# Reading a minibinder interface on a Rhodoplanes Fido domain protein

The surface covered by the binder was a largely helical patch on a Fido domain-containing protein from Rhodoplanes, where leucine, proline and tryptophan side chains lay among charged ones. All structures and binding effects described here were computed, and none was measured.

Target sequence: MLDLAAIEASLRVVAHAFVRLNLSLQDLRESPDEGWIDRMMAGYAAVDDLVHRKVDLFAFGHLRDWLELNALVLCGTDAVVRADAAGHLAATEQRFYERADGGIRDIVEWHALHAHETPWRRAAGVYIRMLSTPELFVEGNHRTGTLIMSWVLAREGLPPIALTLDNAKALLDWSGVFKARSKAGLRLRLEMPWLKNRFAAVLEQSACPAFRRAGVRPGAAV

Starting design, a minibinder of 64 residues: MFTREDAELFYRIFRRHYPGKSGREGFRALARHLFDVYRDERLSLSDFLFLASYAFDRFRRDDR

Predicted complex (target, then binder):
């Protein structure tokens, strides 16, 4: 379960420190637009719901939930914003189902091969495959990737991943490393085990127990 | 099939990610990385043996 209030508070702290944080990064990042936290929180709420309903994101009938998470981080829940973005969302769906050297099939097959690895290693590997070229989505890959990693971890009773002042540099710098890799390239094939294991350690060090809610919710009706 | 250039790329990736590893520790790190690639990328046995032969020969020469 996710502690949405704790996650939101952390994102707002990171946002206030963004200019200073950005100067410390390996590559400068553009400032996020207004409302990015609200959109990310819609995404974390959707992840919390998927965990509660025990939805398996790797199951055939649930691959469209990945597209919904991406739409949430880009557009939020506003129907007018989504209508204005319909062309972009359609292009993203086409890329998502593309078979050559990427797309969701690559990730599902990779995850199935590594199903017996720790949740940290599986989350890391999925993230690397999402961000390396060709990226899974047209836009919002690292934000949606963070939500997917959070689902992989939270379904196993582990803390979700959300930016903090302590973890932001590592998470953002490593995302840049992965974006510079190509799934078609020999380099990634030969480097992947090391990248996955190193990033899994980064995720474990980045985990914040405060972002996990206890399994029993006070006052919840059955 | 891997070429000699591909096997050299594999060895350079190993050295980049395991800097300063030599001797018994370096041998174990190279073997571990090689087996991880073999398993994760589902290499043929012949590709695995080619990479292994090239990489351990390079390791021994660098470790002198």
């Amino acid at each position: 379960m996710l502690d949405l209030a704790a996650i939101e508070a952390s994102l707002r702290v990171v946002a206030h420190a963004f200019v200073r944080l950005n100067l410390s990064l390996q590559d400068l990042r553009e400032s996020p637009d207004e409302g990015w936290i609200d959109r990310m929180m819609a995404g974390y709420a959707a992840v919390d719901d998927l965990v509660h309903r025990k939805v398996d994101l790797f199951a055939f009938g649930h691959l469209r939930d990945w597209l919904e998470l991406n739409a949430l981080v880009l557009c939020g829940t506003d129907a007018v914003v989504r209508a204005d973005a319909a062309g972009h969302l359609a292009a993203t769906e086409q890329r998502f189902y593309e078979r050559a050297d990427g797309g969701i099939r690559d990730i599902v097959e990779w995850h199935a091969l590594h199903a017996h690895e720790t949740p940290w290693r599986r989350a890391a590997g999925v993230y690397i495959r999402m961000l390396s070229t060709p990226e899974l989505f047209v836009e919002g890959n690292h934000r949606t990737g963070t939500l997917i990693m959070s689902w992989v971890l939270a379904r196993e009773g582990l803390p979700p991943i959300a930016l903090t002042l302590d973890n932001a540099k590592a998470l953002l710098d490593w995302s840049g490393v992965f974006k510079a890799r190509s799934k078609a390239g020999l380099r990634l094939r030969l480097e992947m085990p090391w990248l996955k294991n190193r990033f899994a350690a980064v995720l474990e060090q980045s985990a914040c127990p405060a972002f996990r809610r206890a399994g029993v919710r006070p006052g919840a009706a059955v | 099939m891997f070429t000699r250039e591909d096997a050299e790329l594999f060895y350079r990736i190993f050295r980049r990610h395991y800097p300063g590893k030599s001797g018994r520790e370096g041998f174990r790190a190279l073997a571990r990385h090689l087996f991880d690639v073999y398993r994760d990328e589902r290499l043929s046995l012949s590709d695995f043996l080619f990479l292994a032969s090239y990489a351990f020969d390079r390791f021994r020469r660098d470790d002198r």

Residues numbered above 100 belong to the target, and all others to the binder. At the start, the binder's first helix lay along target Leu186, Arg187, Leu190, Glu191 and Trp194, while its second helix and the following loop reached Pro193, His114 and Arg189. Each variant was made from the running best and compared with it.

## 1. His33 to Arg, Asp36 to Glu

The model suggested that His33 to Arg with Asp36 to Glu lowered affinity. In the binder's second helix, His33 had hydrogen-bonded to the backbone of target Leu190, and Asp36 had rested against Pro193. Longer side chains may have fitted poorly there, but the variant could not be placed reliably, and neither substitution could be singled out.

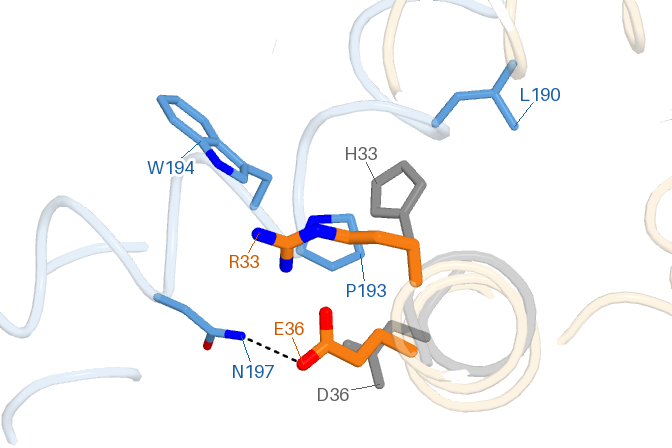
His33 to Arg and Asp36 to Glu near target Leu190, Pro193 and Trp194, with old side chains gray, new ones orange and target residues blue. Throughout, dashed lines are the polar contacts of just the one model drawn; the description keeps to bonds found in a majority of the models.

## 2. Asp6 to Glu, Phe10 to Tyr, Glu41 to Gln

The predicted binding call for these three substitutions was a loss. Asp6 and Phe10, in the first helix, had touched target Leu186 and Leu190, and loop residue Glu41 had formed a salt bridge with Arg189. Neutral glutamine could not preserve that charge pairing, which was one possible cause. No dependable binding arrangement emerged.

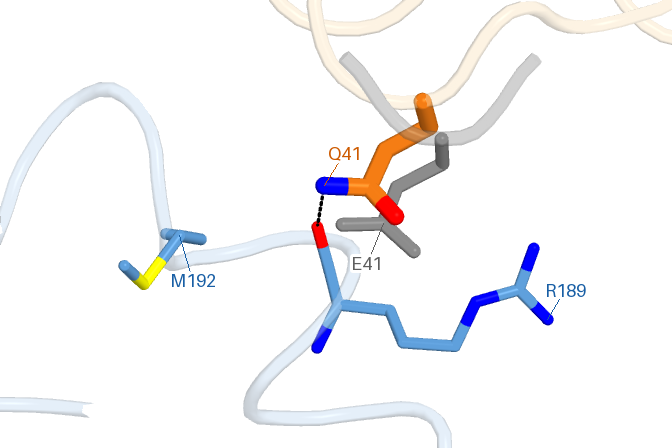
Glu41 to Gln beside target Arg189 and Met192.

## 3. His33 to Lys

The His33 to Lys variant was dropped, being predicted to bind worse. Its position on the target was uncertain, but this time the substitution stood alone. A flexible, charged chain was presumably a poor replacement for the compact ring that had bonded to the backbone of Leu190.

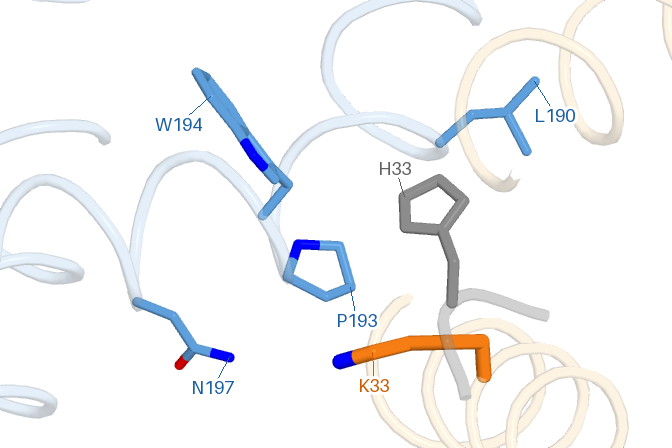
His33 to Lys near target Leu190, Pro193 and Trp194.

## 4. Leu9 to Glu, Ile13 to Met, Asp40 to Phe

Compared with the starting design, these three substitutions were computed to bind better, and they formed the new running best. Leu9 had lain against target Arg187 and Leu190, whereas Glu9 only grazed Arg187. Met13 kept the contact with Glu191 and exchanged Arg187 and Leu190 for Trp194. Phe40 rested on His114, giving up the aspartate's hydrogen bond to it and salt bridge with Lys196, but also ending a like-charge approach to Glu117.

Binder Phe10 and Phe14 now reached Trp194, and His33 reached Pro193, while His17 lost its hydrogen bonds. More nonpolar packing may have outweighed the lost polar bonds, though no single substitution could be credited.

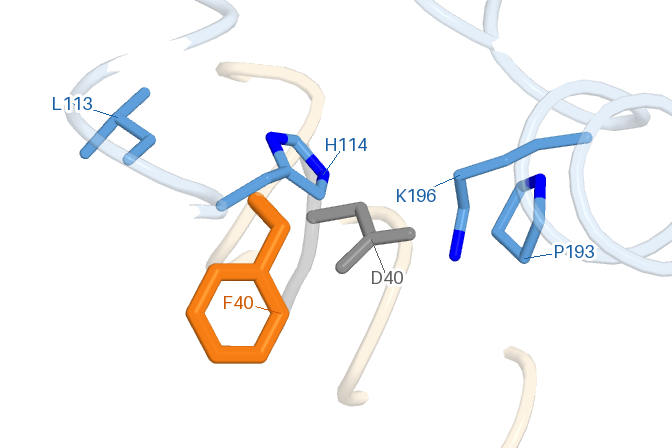
Asp40 to Phe among target Leu113, His114, Pro193 and Lys196.

## 5. His17 to Glu, His33 to Arg, Glu41 to Gly

Predicted affinity was severely compromised by this trio, which had no trustworthy placement. In the running best, His17 and His33 both touched target Trp194, and Glu41 hydrogen-bonded to Trp110 and His114. Glycine removed that bonding side chain entirely, so several anchors were probably disturbed at once.

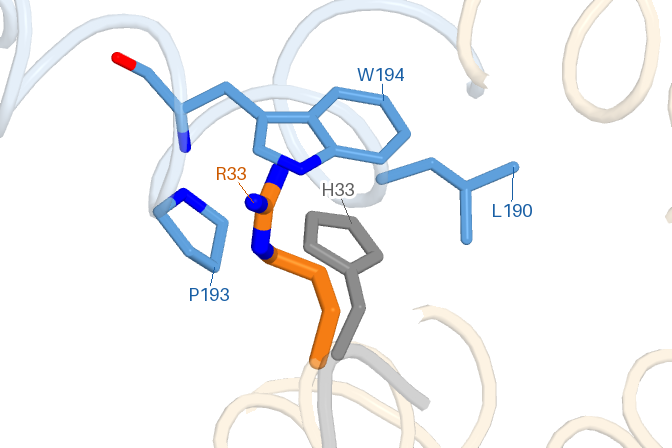
His33 to Arg, laid onto the earlier design's pose, near target Leu190, Pro193 and Trp194.

## 6. Asp6 to Glu, Phe14 to Tyr, Arg42 to Asn

The model suggested weaker binding for this combination. Loop residue Arg42 had formed salt bridges with target Asp106 and Glu109, while the short, neutral Asn42 merely brushed Arg189. Tyr14 lost the phenylalanine's contact with Trp194, and Glu6 added only a faint touch on Leu186. Either loss could have explained the result.

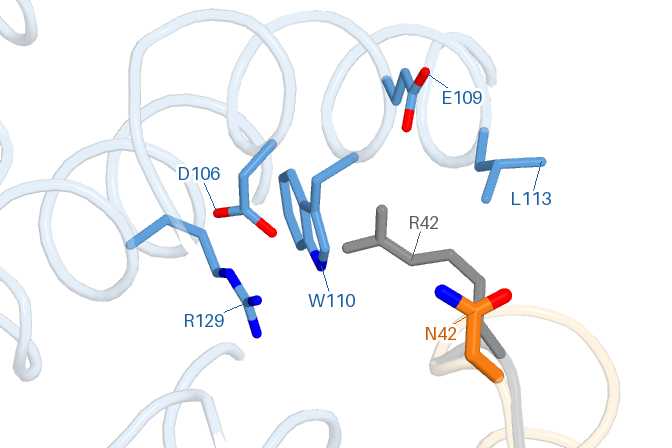
Arg42 to Asn near target Asp106, Glu109, Trp110 and Leu113.

## 7. Asp6 to Trp, Val37 to Thr, Arg42 to His

The computed call here was a large loss, with no convincing complex. Asp6 had lacked a steady contact, but Val37, in the second helix, had nestled against target Arg189, Leu190 and Pro193. Threonine brought a hydroxyl to that largely nonpolar spot, and histidine lacked arginine's reach and dependable charge. Both were plausible causes.

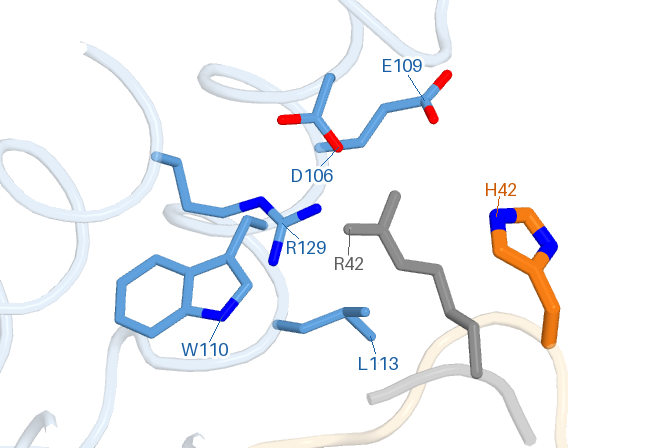
Arg42 to His, laid onto the earlier design's pose, near target Asp106, Glu109 and Trp110.

## 8. Tyr18 to Leu

The Tyr18 to Leu variant was predicted to bind better and became the running best. Tyr18, in the loop after the first helix, had packed against and hydrogen-bonded to target Trp194, whereas leucine made no lasting contact. Elsewhere, Glu9 gained a salt bridge with Arg187. That may have helped, but the local contacts did not explain the gain.

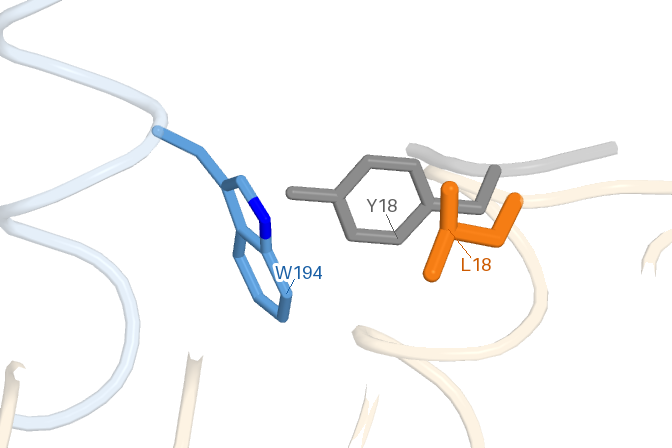
Tyr18 to Leu beside target Trp194.

## 9. Phe40 to His

Against the running best, Phe40 to His was computed to be far worse, and its placement was unreliable. Phe40, at the end of the second helix, had lain against target His114 and His116. Histidine is also aromatic, so the site seemed to prefer a larger, less polar ring.

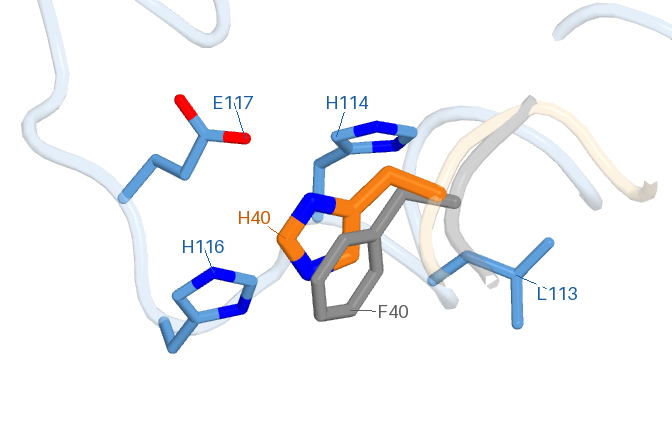
Phe40 to His near target Leu113, His114 and His116.

## 10. Leu43 to Ile

Expected affinity was compromised by Leu43 to Ile. This loop leucine had touched target Arg189, and isoleucine did not. Binder Val37 also lost Arg189, while Arg42 lost Asp106 and Trp110. Moving the side chain's branch closer to the backbone may have shifted the whole loop.

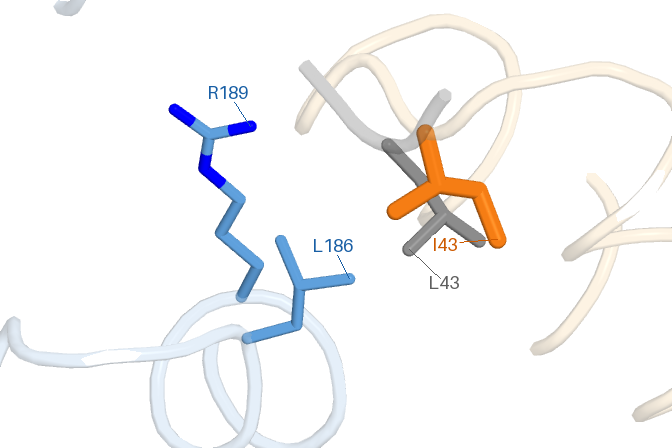
Leu43 to Ile near target Leu186 and Arg189.

## 11. Phe27 to Arg, Ala29 to Leu, His33 to Arg

The model suggested much lower affinity for these second-helix substitutions and could not settle on a complex. Phe27 and Ala29 had made no steady target contact, although changing them could have disturbed the binder's fold. His33 had hydrogen-bonded to both Leu190 and Trp194, making its replacement a likely contributor.

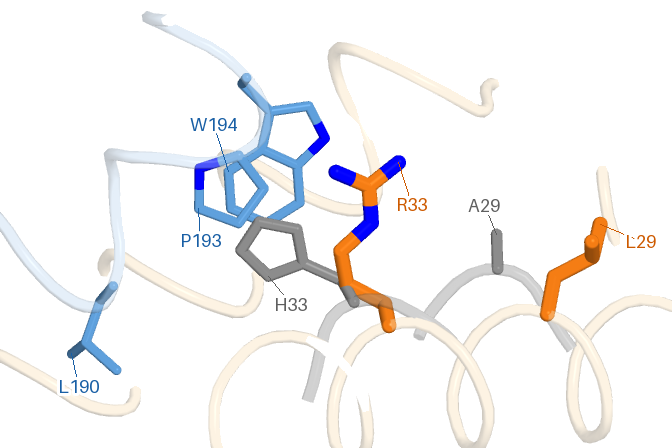
His33 to Arg and Ala29 to Leu, with target Leu190, Pro193 and Trp194.

## 12. Phe2 to Asn, Phe40 to Tyr

The predicted call for this pair was a gain, and it was carried forward as the running best. Near the binder's amino terminus, Asn2 gave up the phenylalanine's contacts with target Leu186 and Leu190, while Asp6 and Asp47 came to touch Leu186. Tyr40 kept His114 but not His116, and Leu43 lost Arg189. These exchanges offered no clear reason for the improvement.

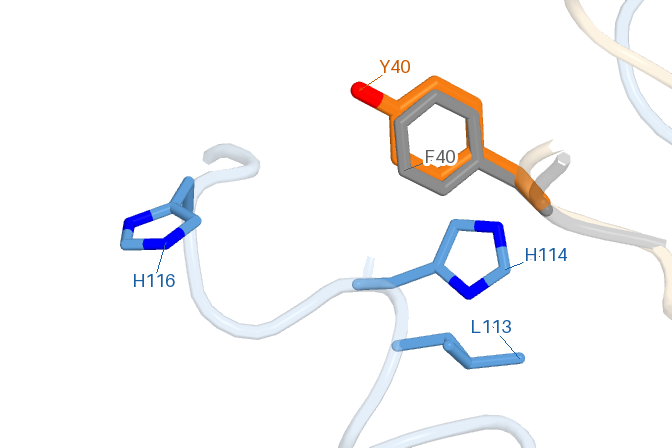
Phe40 to Tyr near target Leu113, His114 and His116.

## 13. Leu18 to Tyr, Arg32 to Asp, Tyr40 to Phe

This variant was kept as the running best, with tighter predicted binding. Tyr18 recovered its packing and hydrogen bond with target Trp194, and Phe40 regained His116, although Glu41 lost Pro193. Position 32 made no steady contact with either side chain. The recovered contacts may have helped, but leucine had earlier outperformed tyrosine at position 18, so the preference there remained unsettled.

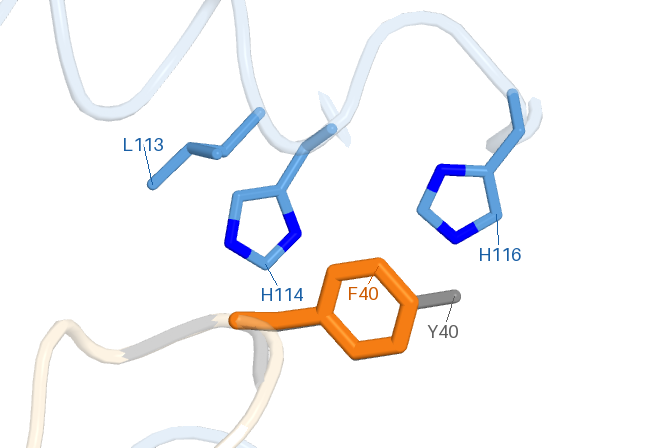
Tyr40 to Phe near target Leu113, His114 and His116.

## 14. His33 to Arg

On its own, His33 to Arg was computed to be far worse than the running best. Arginine still touched target Trp194, but lost the hydrogen bonds to it and to the Leu190 backbone, along with the packing on Pro193. Binder Tyr18 also lost its hydrogen bond. As with lysine, a long cation apparently could not combine close packing with well-aimed bonds.

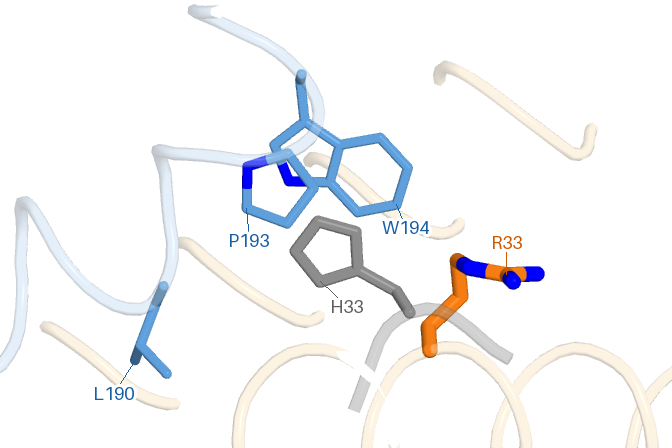
His33 to Arg beside target Leu190, Pro193 and Trp194.

## 15. Asn2 to Leu, His17 to Phe, Asp36 to Glu

Modelled affinity was badly compromised by these substitutions. Leu2 gained target Leu186, and Phe17 stayed on Trp194. Glu36 pressed closer to Pro193 and formed a salt bridge with Lys196, but approached the like-charged Glu117. Meanwhile, Arg42 lost Asp106 and Trp110, and Val37 lost Arg189. The new contacts seemingly came at the expense of more useful ones.

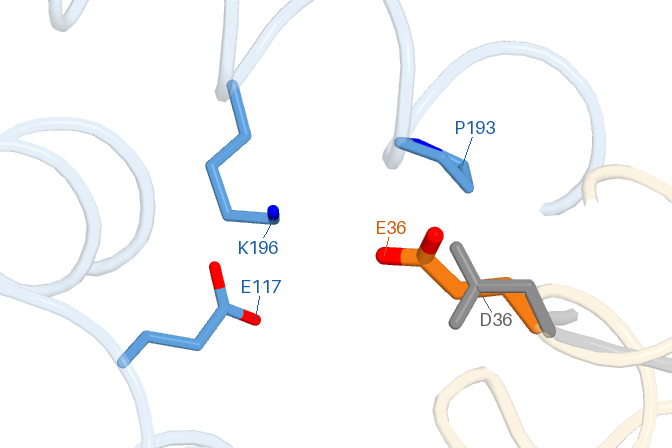
Asp36 to Glu among target Glu117, Pro193 and Lys196.

## 16. Glu5 to Ala, His33 to Arg

The model suggested that this pair left affinity far lower. Alanine removed only a marginal contact with target Arg187. Arg33 again retained just its packing on Trp194, while Phe14 lost that tryptophan and Tyr18 lost its hydrogen bond. The resemblance to variant 14 pointed to position 33 as the main cause.

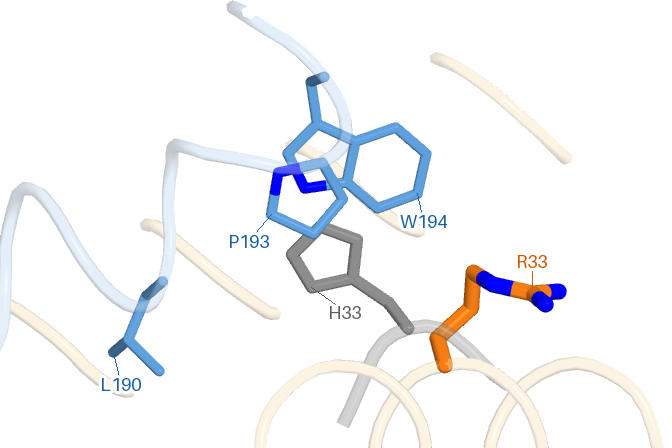
His33 to Arg near target Leu190, Pro193 and Trp194.

## 17. Glu9 to Gln, Leu43 to Lys, Asp47 to Gln

The predicted call for this set was a large loss, with no credible binding arrangement. Glu9 had touched target Arg187, Asp47 had touched Leu186, and Leu43 had grazed Leu186 and Arg189. Removing two acids and adding a lysine made the binder more positive near these arginines, which may have caused repulsion.

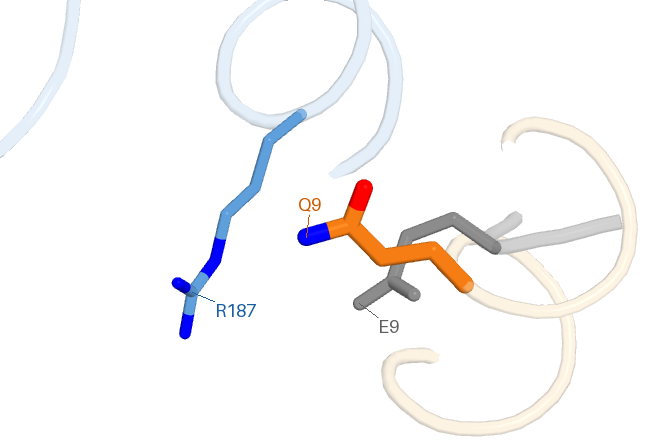
Glu9 to Gln beside target Arg187.

## 18. Met1 to Arg, Leu34 to Val, Leu51 to Glu

This variant was dropped, as it was expected to bind far worse and could not be positioned with confidence. Met1 had touched target Gly185, Leu34 had skimmed Leu190, and Leu51, in the third helix, had packed against Leu190. A charge beside that leucine was probably costly, although the other substitutions could have contributed.

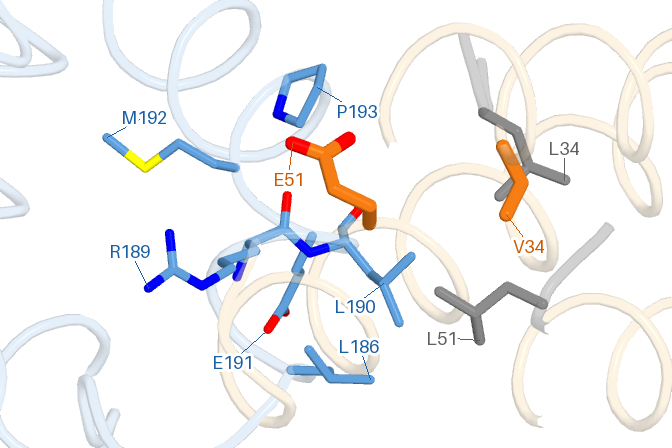
Leu51 to Glu and Leu34 to Val, laid onto the earlier design's pose, near target Leu186, Arg189 and Leu190.

## The overall best design

Variant 13 was the overall best, with a confidently modelled interface and much stronger predicted binding than the start. Its net substitutions were Phe2 to Asn, Leu9 to Glu, Ile13 to Met, Arg32 to Asp and Asp40 to Phe.

Final sequence: MNTREDAEEFYRMFRRHYPGKSGREGFRALADHLFDVYRFERLSLSDFLFLASYAFDRFRRDDR

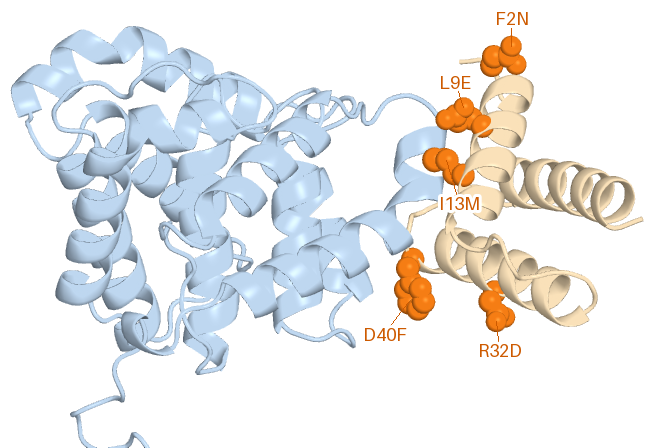
The whole final complex, with the target pale blue, the binder pale orange and side chains that differ from the start as orange spheres.

## What this target wanted from a binder

The predictions favored a largely nonpolar cradle for target Leu190, Pro193 and Trp194, supplied by binder Phe10, Met13, Phe14, Val37 and Leu51 and edged by His17 and Tyr18. The clearest preferences, from single substitutions, were for compact, hydrogen-bonding histidine at 33, phenylalanine over histidine at 40, and leucine over isoleucine at 43.

Less directly, they favored Glu41 bonding to target Trp110 and His114, Arg42 reaching Asp106 and Glu109, and acidic side chains at 6 and 9 near Arg187. Long cations at 33 were the clearest thing to avoid. Combined substitutions also cautioned against polar side chains at 37 or 51, shortening Arg42, and adding positive charge near target Arg187 and Arg189.